Scientist: The target is a leucine-rich repeat-containing N-terminal plant-type domain-containing protein from the Closterium peracerosum-strigosum-littorale complex.

Target sequence: MGRPIDMGADGAGSIWPGALFVLTCLSSISPVRCAPDAASQMQLLLDFQQAWGQTFAGWVAGGRCSSAAHVKCDAQGMVTSIDLDSRGLTGSISSTIGSMASLTDLDLYKNNLTGSIPAGITKLHKLCYLSLGRNALTGSIPATIGNMSSLTYLYLGYNGLTGSIPSTISSLISLTQLSVSWEWE

Starting nanobody, numbered sequentially along the chain: QVQLVESGGGLVQAGGSLRLSCAASGNIFPKYTVGWYRQTPGSQRELVATIKLRLYSGAGNTNYVDSVKGRFTISGDNAKNTVYLQMSSLKPEDTAVYYCNLVSKDEERDEYYDYWGQGTQVTVSS

The predicted pose of the binder on its target:
Amino acid sequence: MGRPIDMGADGAGSIWPGALFVLTCLSSISPVRCAPDAASQMQLLLDFQQAWGQTFAGWVAGGRCSSAAHVKCDAQGMVTSIDLDSRGLTGSISSTIGSMASLTDLDLYKNNLTGSIPAGITKLHKLCYLSLGRNALTGSIPATIGNMSSLTYLYLGYNGLTGSIPSTISSLISLTQLSVSWEWE
Amino acid sequence: QVQLVESGGGLVQAGGSLRLSCAASGNIFPKYTVGWYRQTPGSQRELVATIKLRLYSGAGNTNYVDSVKGRFTISGDNAKNTVYLQMSSLKPEDTAVYYCNLVSKDEERDEYYDYWGQGTQVTVSS
């Protein structure tokens, strides 16, 4: 019986370093989470609720998307629509909105949202309807807005946005309604 | 000018099904809500179901009065500018004239526009 750990200087522990370390490493390696799932969608909603200073029915840890007020979901529990028109939202739009990959409709019309339009919103390749009008948003329209190839309606009016309309708007070939009128008062 | 035409009403036995249609024509602002209302003689119109819709995009949020939950389904077909009310497990108390209502939102002016159809009769025999 040799010393079980006579190779302590040869590796962490006294194992033939490959065998036990490999087993320990394999048992310690968690699967990387690859794709969003229904539980991660609810966590995004919880984060938005907190940032926006509101509490909505059914926006709870472990809650079902189908029970979440103001939200629509597909059969897989992925959020497809957020309708928070005139809900007294405050704070900013998190760039993590871009992680709601199934979102087709985002209506944040007539709230008190501040900060910029996050460039992350342009990751929403399925988004058809976007209304951020009548808020207190600032900064410019993201130059990557042309990536949102599914957009058919875009309303950004009555904010504090500045700068020019990005030339990439011309890439929005499905757009049938565009309103970007500013109130400069 | 928006016009609404209801169809699909008629006579059906208790426990049966009907599908009402509301076809919309004219210029509608992209953000709108369609509702089904019903009325019996001597009563006010009462809400049955609503669906919030966006022209050019997918299905919207729905709401139902308690007396029809689980029996009626409201849905939209954007390609046909048509909203449906699928009615199942019909009861004699569902007998009424059913009206389609459309409320659209002009976001630029922050104003609502309200339209009604002429109604379609639903009669449920016992």
């Amino acid at each position: 019986m040799g010393r079980p750990i006579d190779m302590g200087a040869d590796g962490a522990g006294s194992i033939w370093p490959g065998a036990l370390f490999v087993l320990t490493c394999l048992s310690s390696i968690s699967p990387v989470r690859c794709a969003p799932d229904a539980a991660s969608q609810m966590q995004l909603l919880l984060d938005f609720q907190q940032a926006w200073g509101q509490t909505f029915a059914g926006w709870v840890a472990g809650g079902r998307c189908s029970s979440a007020a103001h939200v629509k979901c597909d059969a897989q529990g992925m959020v497809t629509s957020i309708d928070l028109d005139s809900r007294g939202l405050t704070g900013s739009i998190s760039s993590t909105i871009g992680s709601m990959a199934s979102l087709t409709d985002l209506d944040l019309y007539k709230n008190n949202l501040t900060g910029s339009i996050p460039a992350g919103i342009t990751k929403l390749h399925k988004l058809c309807y976007l209304s951020l009008g009548r808020n207190a948003l600032t900064g410019s329209i993201p130059a990557t807005i042309g990536n949102m190839s599914s957009l058919t309606y875009l309303y950004l009016g009555y904010n504090g946005l500045t700068g020019s309309i990005p030339s990439t708007i011309s890439s929005l070939i499905s757009l049938t309604q565009l309103s970007v009128s500013w109130e400069w008062e | 000018q928006v016009q609404l035409v209801e169809s699909g009403g008629g006579l059906v036995q208790a426990g049966g099904s009907l599908r009402l249609s509301c076809a919309a024509s004219g210029n509608i602002f992209p953000k709108y809500t369609v509702g089904w209302y019903r009325q019996t003689p001597g009563s006010q119109r009462e809400l049955v179901a609503t669906i919030k819709l966006r022209l050019y995009s997918g299905a919207g949020n729905t709401n139902y009065v308690d007396s029809v939950k689980g029996r009626f389904t409201i849905s939209g077909d954007n390609a046909k500018n048509t909203v449906y009310l699928q009615m199942s497990s019909l009861k004699p108390e569902d007998t009424a004239v059913y009206y389609c209502n459309l409320v659209s939102k002009d976001e630029e002016r922050d104003e609502y526009y309200d339209y009604w159809g002429q109604g379609t009769q639903v009669t449920v025999s016992s």

Colleague: Every structure and binding change here is computed by a structure prediction model, not measured.

Scientist: The first step is p.Arg54Tyr, in the binder's CDR2. What happens?

Colleague: The calculation favors it. Arg54 forms salt bridges with target Asp83 and Asp107 and lies against Tyr129. Tyrosine hydrogen-bonds to those same aspartates, keeps the Tyr129 contact, and also packs against target Asp105 and Asp107. A ring with a polar tip seems to suit this spot better than a flexible positive charge. This variant becomes the parent sequence.

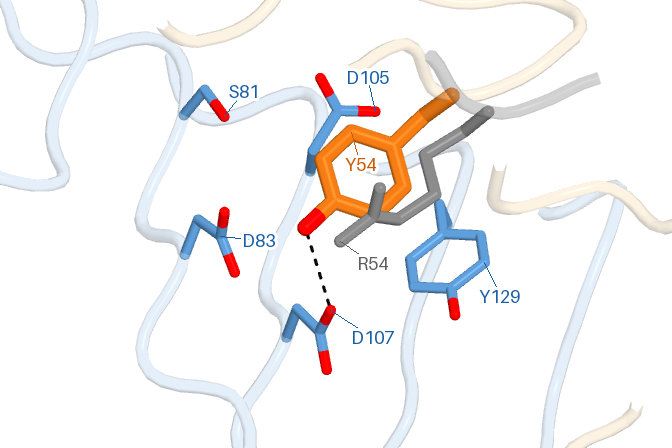
The p.Arg54Tyr site beside target Asp83, Asp105, Asp107 and Tyr129, with the old side chain gray, the new one orange and target residues blue. In every panel, a dashed line is a polar contact in that particular model; some don't hold up in repeat predictions, and the text doesn't count them.

Scientist: What about p.Ser57Arg with p.Ala59Ser, further along CDR2?

Colleague: The pair is favored. Ser57's hydrogen bond to target Asp105 becomes a salt bridge, and contact with target Cys128 persists. Ala59 only grazes target Lys72, whereas serine hydrogen-bonds to Asp105. Binder Leu55 also settles against target Cys128, Tyr129 and Thr152. Better pairing of the aspartate plausibly helps, though neither replacement can be credited alone. Both join the parent sequence.

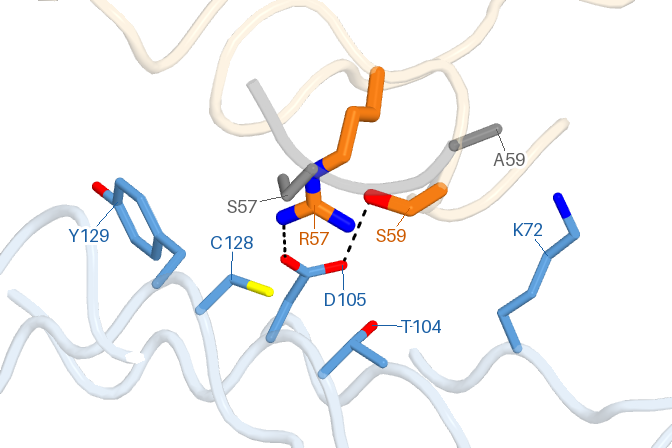
The p.Ser57Arg and p.Ala59Ser sites near target Lys72, Asp105 and Cys128, with the old binder overlaid on the new pose.

Scientist: And p.Pro30Ile in CDR1, together with p.Ser59Pro?

Colleague: They are strongly disfavored, so the parent sequence stays. In it, Pro30 rests on target Tyr153 and Gln177, and Ser59 bonds to target Asp105. Proline lacks serine's hydroxyl, and isoleucine frees a constrained backbone. Either could matter, but the variant has no reliable pose to inspect.

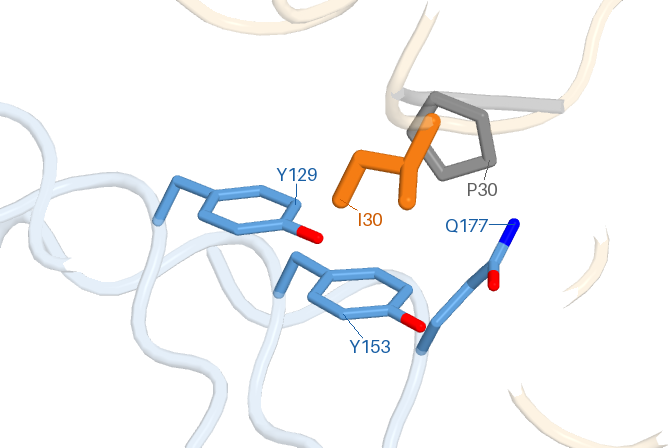
The p.Pro30Ile site near target Tyr153 and Gln177, overlaid on the parent's pose.

Scientist: In CDR3, how do p.Glu108Thr and p.Asp110Val fare?

Colleague: The calculation strongly disfavors them. Binder Glu108 hydrogen-bonds to target Ser179 and, through a backbone contact, Arg134. Binder Asp110 forms a salt bridge with target Lys110 and a hydrogen bond with target Tyr109. Removing both acids beside these basic residues may be the cost, although the variant cannot be placed with confidence.

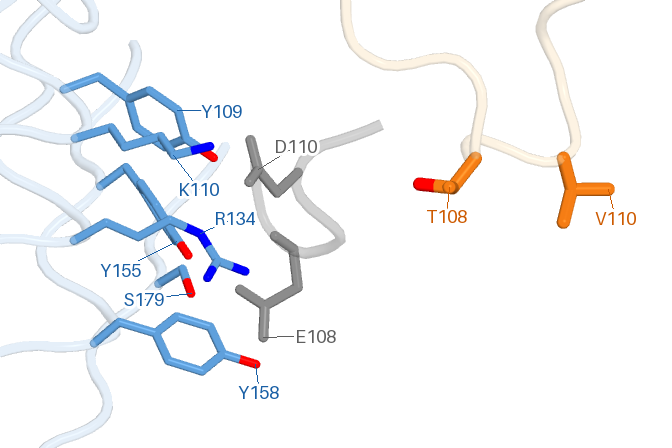
The p.Glu108Thr and p.Asp110Val sites near target Lys110, Arg134 and Ser179, overlaid on the parent's pose.

Scientist: Suppose CDR3 takes p.Lys105Phe and p.Glu107Gln.

Colleague: That combination is heavily disfavored. Phenylalanine leans on target Tyr109 just as lysine does. Binder Glu107 sits near the like-charged target Asp107; glutamine turns this into a hydrogen bond and still bonds to target Tyr129, Ser131 and Tyr153. However, the backbone hydrogen bond with target Arg134 disappears, and binder Leu55 loses much of its packing. Relieving an apparent repulsion does not guarantee a gain, though either replacement could be responsible.

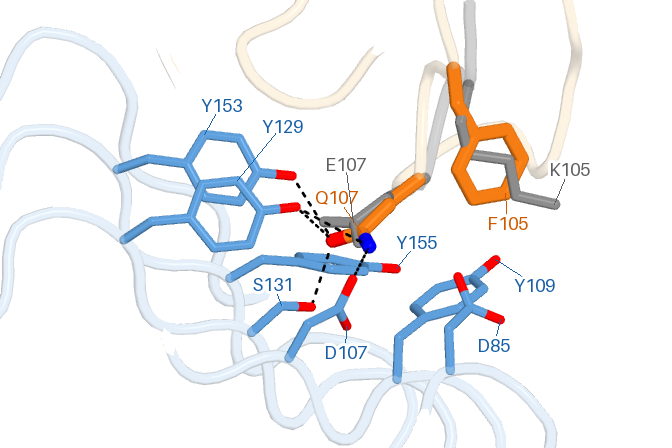
The p.Lys105Phe and p.Glu107Gln sites with target Asp107, Tyr109, Tyr129, Ser131 and Tyr153.

Scientist: What comes of p.Leu55Ile in CDR2 with p.Glu107Lys?

Colleague: These are disfavored by a wide margin. Lysine gains salt bridges to target Asp85 and Asp107 but gives up hydrogen bonds to Ser131, Arg134, Tyr153 and Tyr155. Isoleucine makes no lasting contact where leucine covers target Cys128, Tyr129, Thr152 and Tyr153. Binder Tyr54 loses its hydrogen bonds too. The new charge pairs apparently cannot repay these losses.

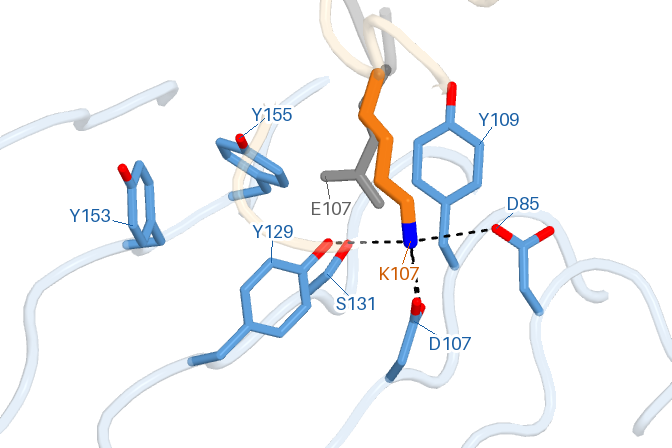
The p.Glu107Lys site among target Asp85, Asp107, Ser131, Tyr153 and Tyr155.

Scientist: Next come p.Glu108Pro and p.Arg109Glu, both in CDR3.

Colleague: The calculation disfavors them sharply, and no dependable pose emerges. Binder Arg109 only brushes target Arg134, so an acid there might look attractive. But proline cannot reproduce Glu108's side-chain bond to target Ser179, and it may distort the loop beside Arg134. The two effects cannot be separated.

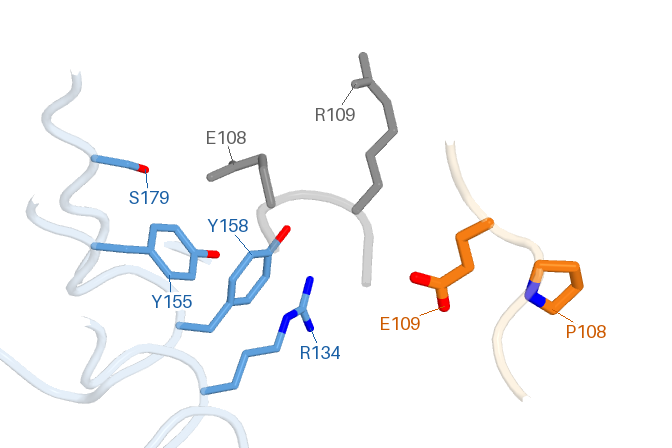
The p.Glu108Pro and p.Arg109Glu sites near target Arg134 and Ser179, overlaid on the parent's pose.

Scientist: How does p.Glu107Tyr do alone?

Colleague: It is strongly disfavored, leaving the binder's placement uncertain. Glutamate fits among target Tyr109, Tyr129, Tyr153 and Tyr155, where it can accept hydrogen bonds from nearby hydroxyls, including that of Ser131. A bulky ring probably cannot reproduce that arrangement. This step shows that position 107 matters by itself.

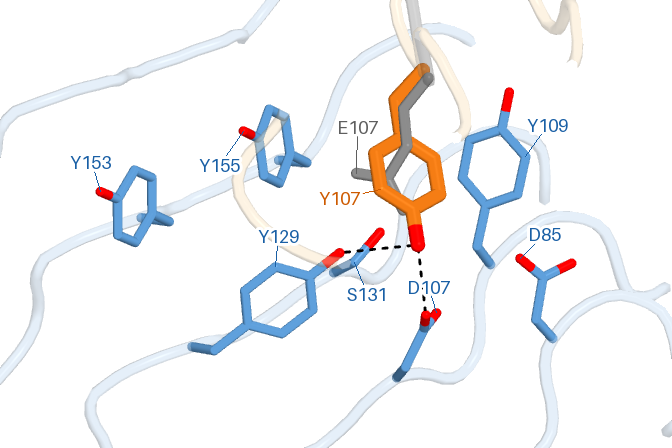
The p.Glu107Tyr site with target Tyr109, Tyr129, Ser131, Tyr153 and Tyr155.

Scientist: And its neighbor, with p.Glu108Leu?

Colleague: That too is heavily disfavored, with no trustworthy pose. Leucine cannot make glutamate's hydrogen bond to target Ser179, and it offers no negative charge near target Arg134. A long, acidic side chain seems preferred, which would also fit the threonine and proline results.

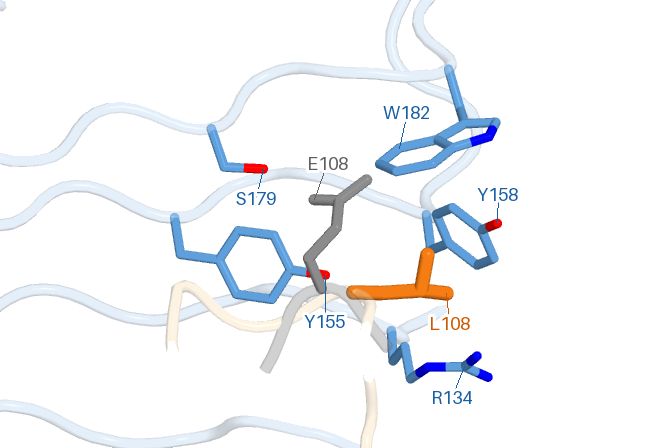
The p.Glu108Leu site near target Arg134, Tyr155 and Ser179.

Scientist: Back in CDR2, what does p.Lys52Asn do?

Colleague: The calculation strongly disfavors it and finds no convincing placement. Lys52 forms a salt bridge with target Asp83. Asparagine is shorter and neutral, so it likely lacks both the reach and the charge for that role.

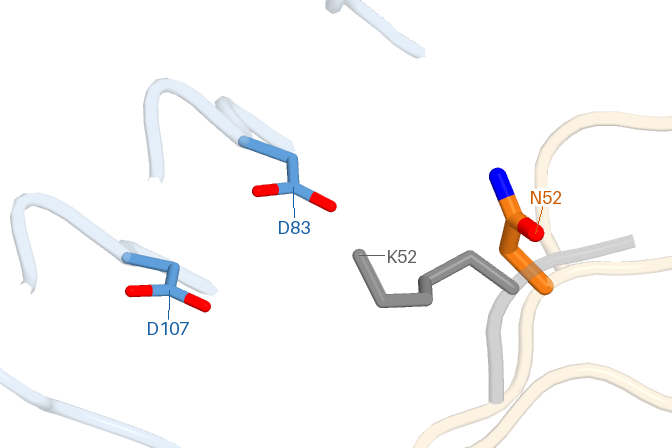
The p.Lys52Asn site with target Asp83 and Asp107.

Scientist: What if p.Pro30Trp accompanies p.Tyr54His?

Colleague: Together they are sharply disfavored, and the pose is unresolved. Tryptophan is much larger than the proline lying against target Tyr153 and Gln177. Histidine keeps a ring but may not reach target Asp83 and Asp107 as tyrosine's hydroxyl does. Either could account for the drop.

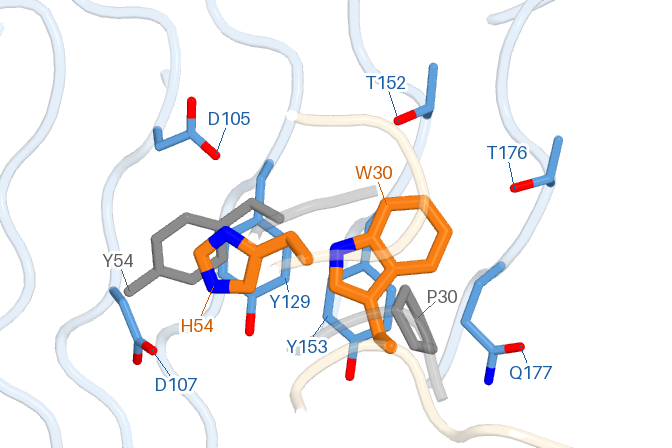
The p.Pro30Trp and p.Tyr54His sites with target Asp107, Tyr129, Tyr153 and Gln177.

Scientist: How about p.Tyr54Glu by itself?

Colleague: It is disfavored by a large margin, again without a reliable pose. It removes the ring that lies on target Tyr129 and brings a negative charge toward target Asp83, Asp105 and Asp107. Repulsion is a plausible cause, since arginine and tyrosine can each donate hydrogen bonds to that acidic patch.

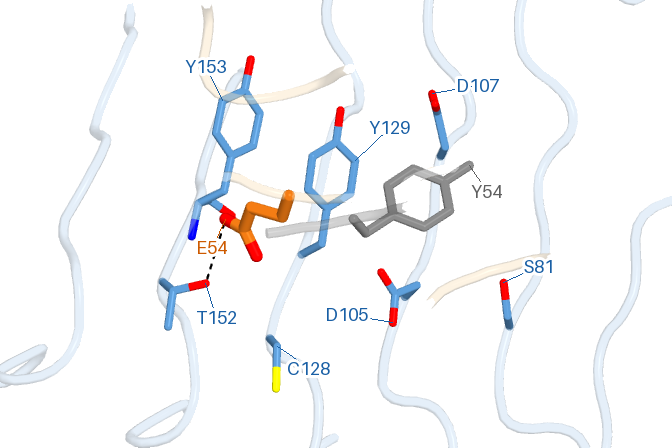
The p.Tyr54Glu site with target Asp105, Asp107 and Tyr129.

Scientist: Now take p.Arg57Pro with p.Glu107Arg.

Colleague: The calculation comes out strongly against them. Proline still touches target Cys128 but forfeits the salt bridge to target Asp105. Arginine at 107, like lysine, pairs with target Asp85 and Asp107 while losing the bonds to Ser131, Arg134, Tyr153 and Tyr155. The blame may be shared, but glutamate's network again appears worth more than charge matching.

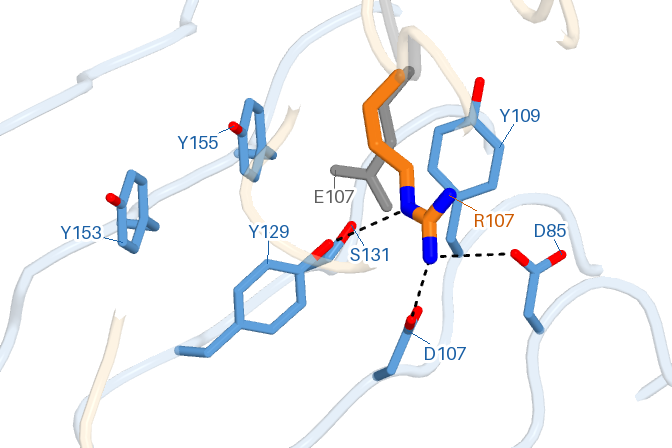
The p.Glu107Arg site among target Asp85, Asp107, Ser131, Tyr153 and Tyr155.

Scientist: What is the result for p.Leu55Val and p.Glu108Phe?

Colleague: They are heavily disfavored. Valine, like isoleucine, fails to hold leucine's contacts, perhaps because branching near the backbone fits poorly. Phenylalanine keeps the backbone bond with target Arg134 and packs on Tyr155 and Ser179, but loses the Ser179 hydrogen bond. Binder Arg57's salt bridge and Tyr54's bond to target Asp83 also vanish, so the disruption extends beyond the replaced residues.

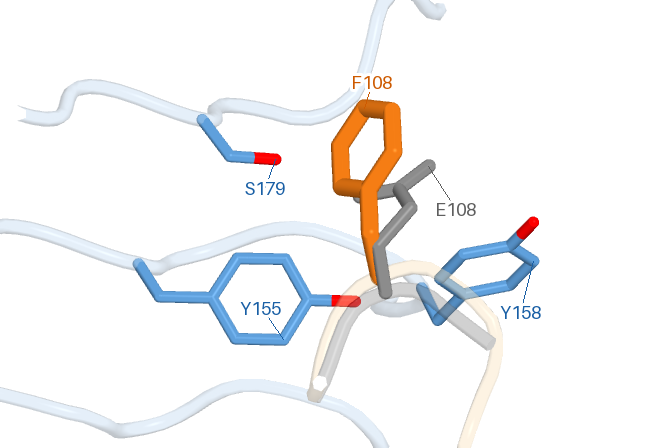
The p.Glu108Phe site with target Tyr155, Tyr158 and Ser179.

Scientist: And p.Pro30Tyr alone, in CDR1?

Colleague: It is strongly disfavored and yields no confident arrangement. Proline's compact ring sits against target Tyr153 and Gln177. Tyrosine may crowd them or let the loop change shape, as isoleucine and tryptophan might.

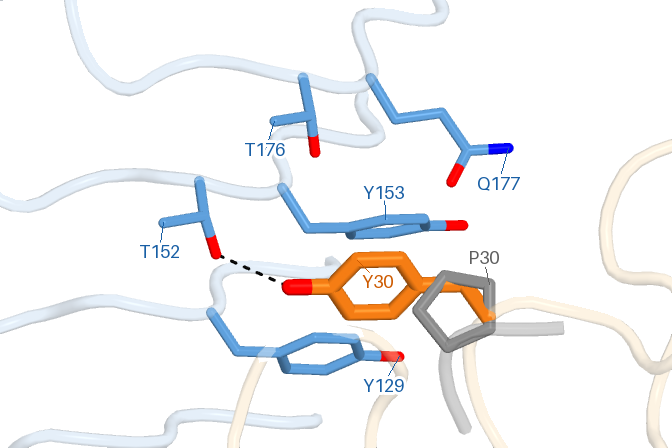
The p.Pro30Tyr site with target Tyr129, Tyr153 and Gln177.

Scientist: Which design comes out best overall?

Colleague: The one carrying p.Arg54Tyr, p.Ser57Arg and p.Ala59Ser. The calculation favors it greatly over the start, and its predicted interface is confident.

Final sequence: QVQLVESGGGLVQAGGSLRLSCAASGNIFPKYTVGWYRQTPGSQRELVATIKLYLYRGSGNTNYVDSVKGRFTISGDNAKNTVYLQMSSLKPEDTAVYYCNLVSKDEERDEYYDYWGQGTQVTVSS

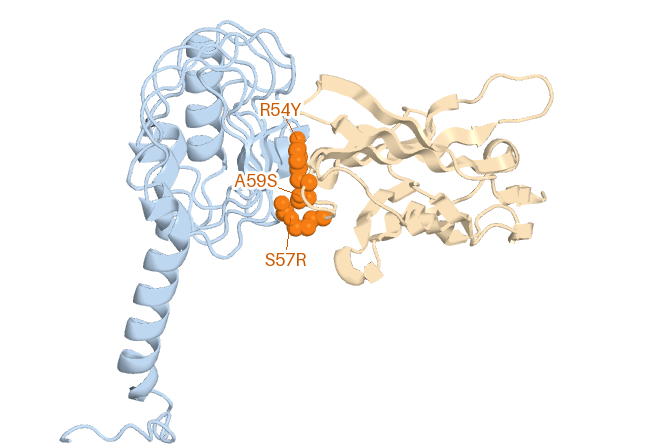
The final complex, with the target pale blue, the binder pale orange and side chains that differ from the start as orange spheres.

Scientist: So what does this target want from a binder?

Colleague: The predictions favor positive charges and hydrogen-bond donors facing its aspartates: binder Lys31 for Asp85 and Asp107, Lys52 for Asp83, and Arg57 with Ser59 for Asp105. Binder Tyr54 supplies both a hydroxyl and a ring for packing. Compact Pro30 and nonpolar Leu55 fit against the surface around target Tyr153.

In CDR3 they favor acids: binder Glu107 among the target's tyrosines and Ser131, Glu108 by target Ser179 and Arg134, and Asp110 by target Lys110. The evidence for binder positions 55, 57, 59 and 110 comes only from paired replacements.

The predictions argue against bulk at 30, a short neutral residue at 52, an acid at 54, branching near the backbone at 55, and giving up either glutamate at 107 or 108, even for new salt bridges or extra packing.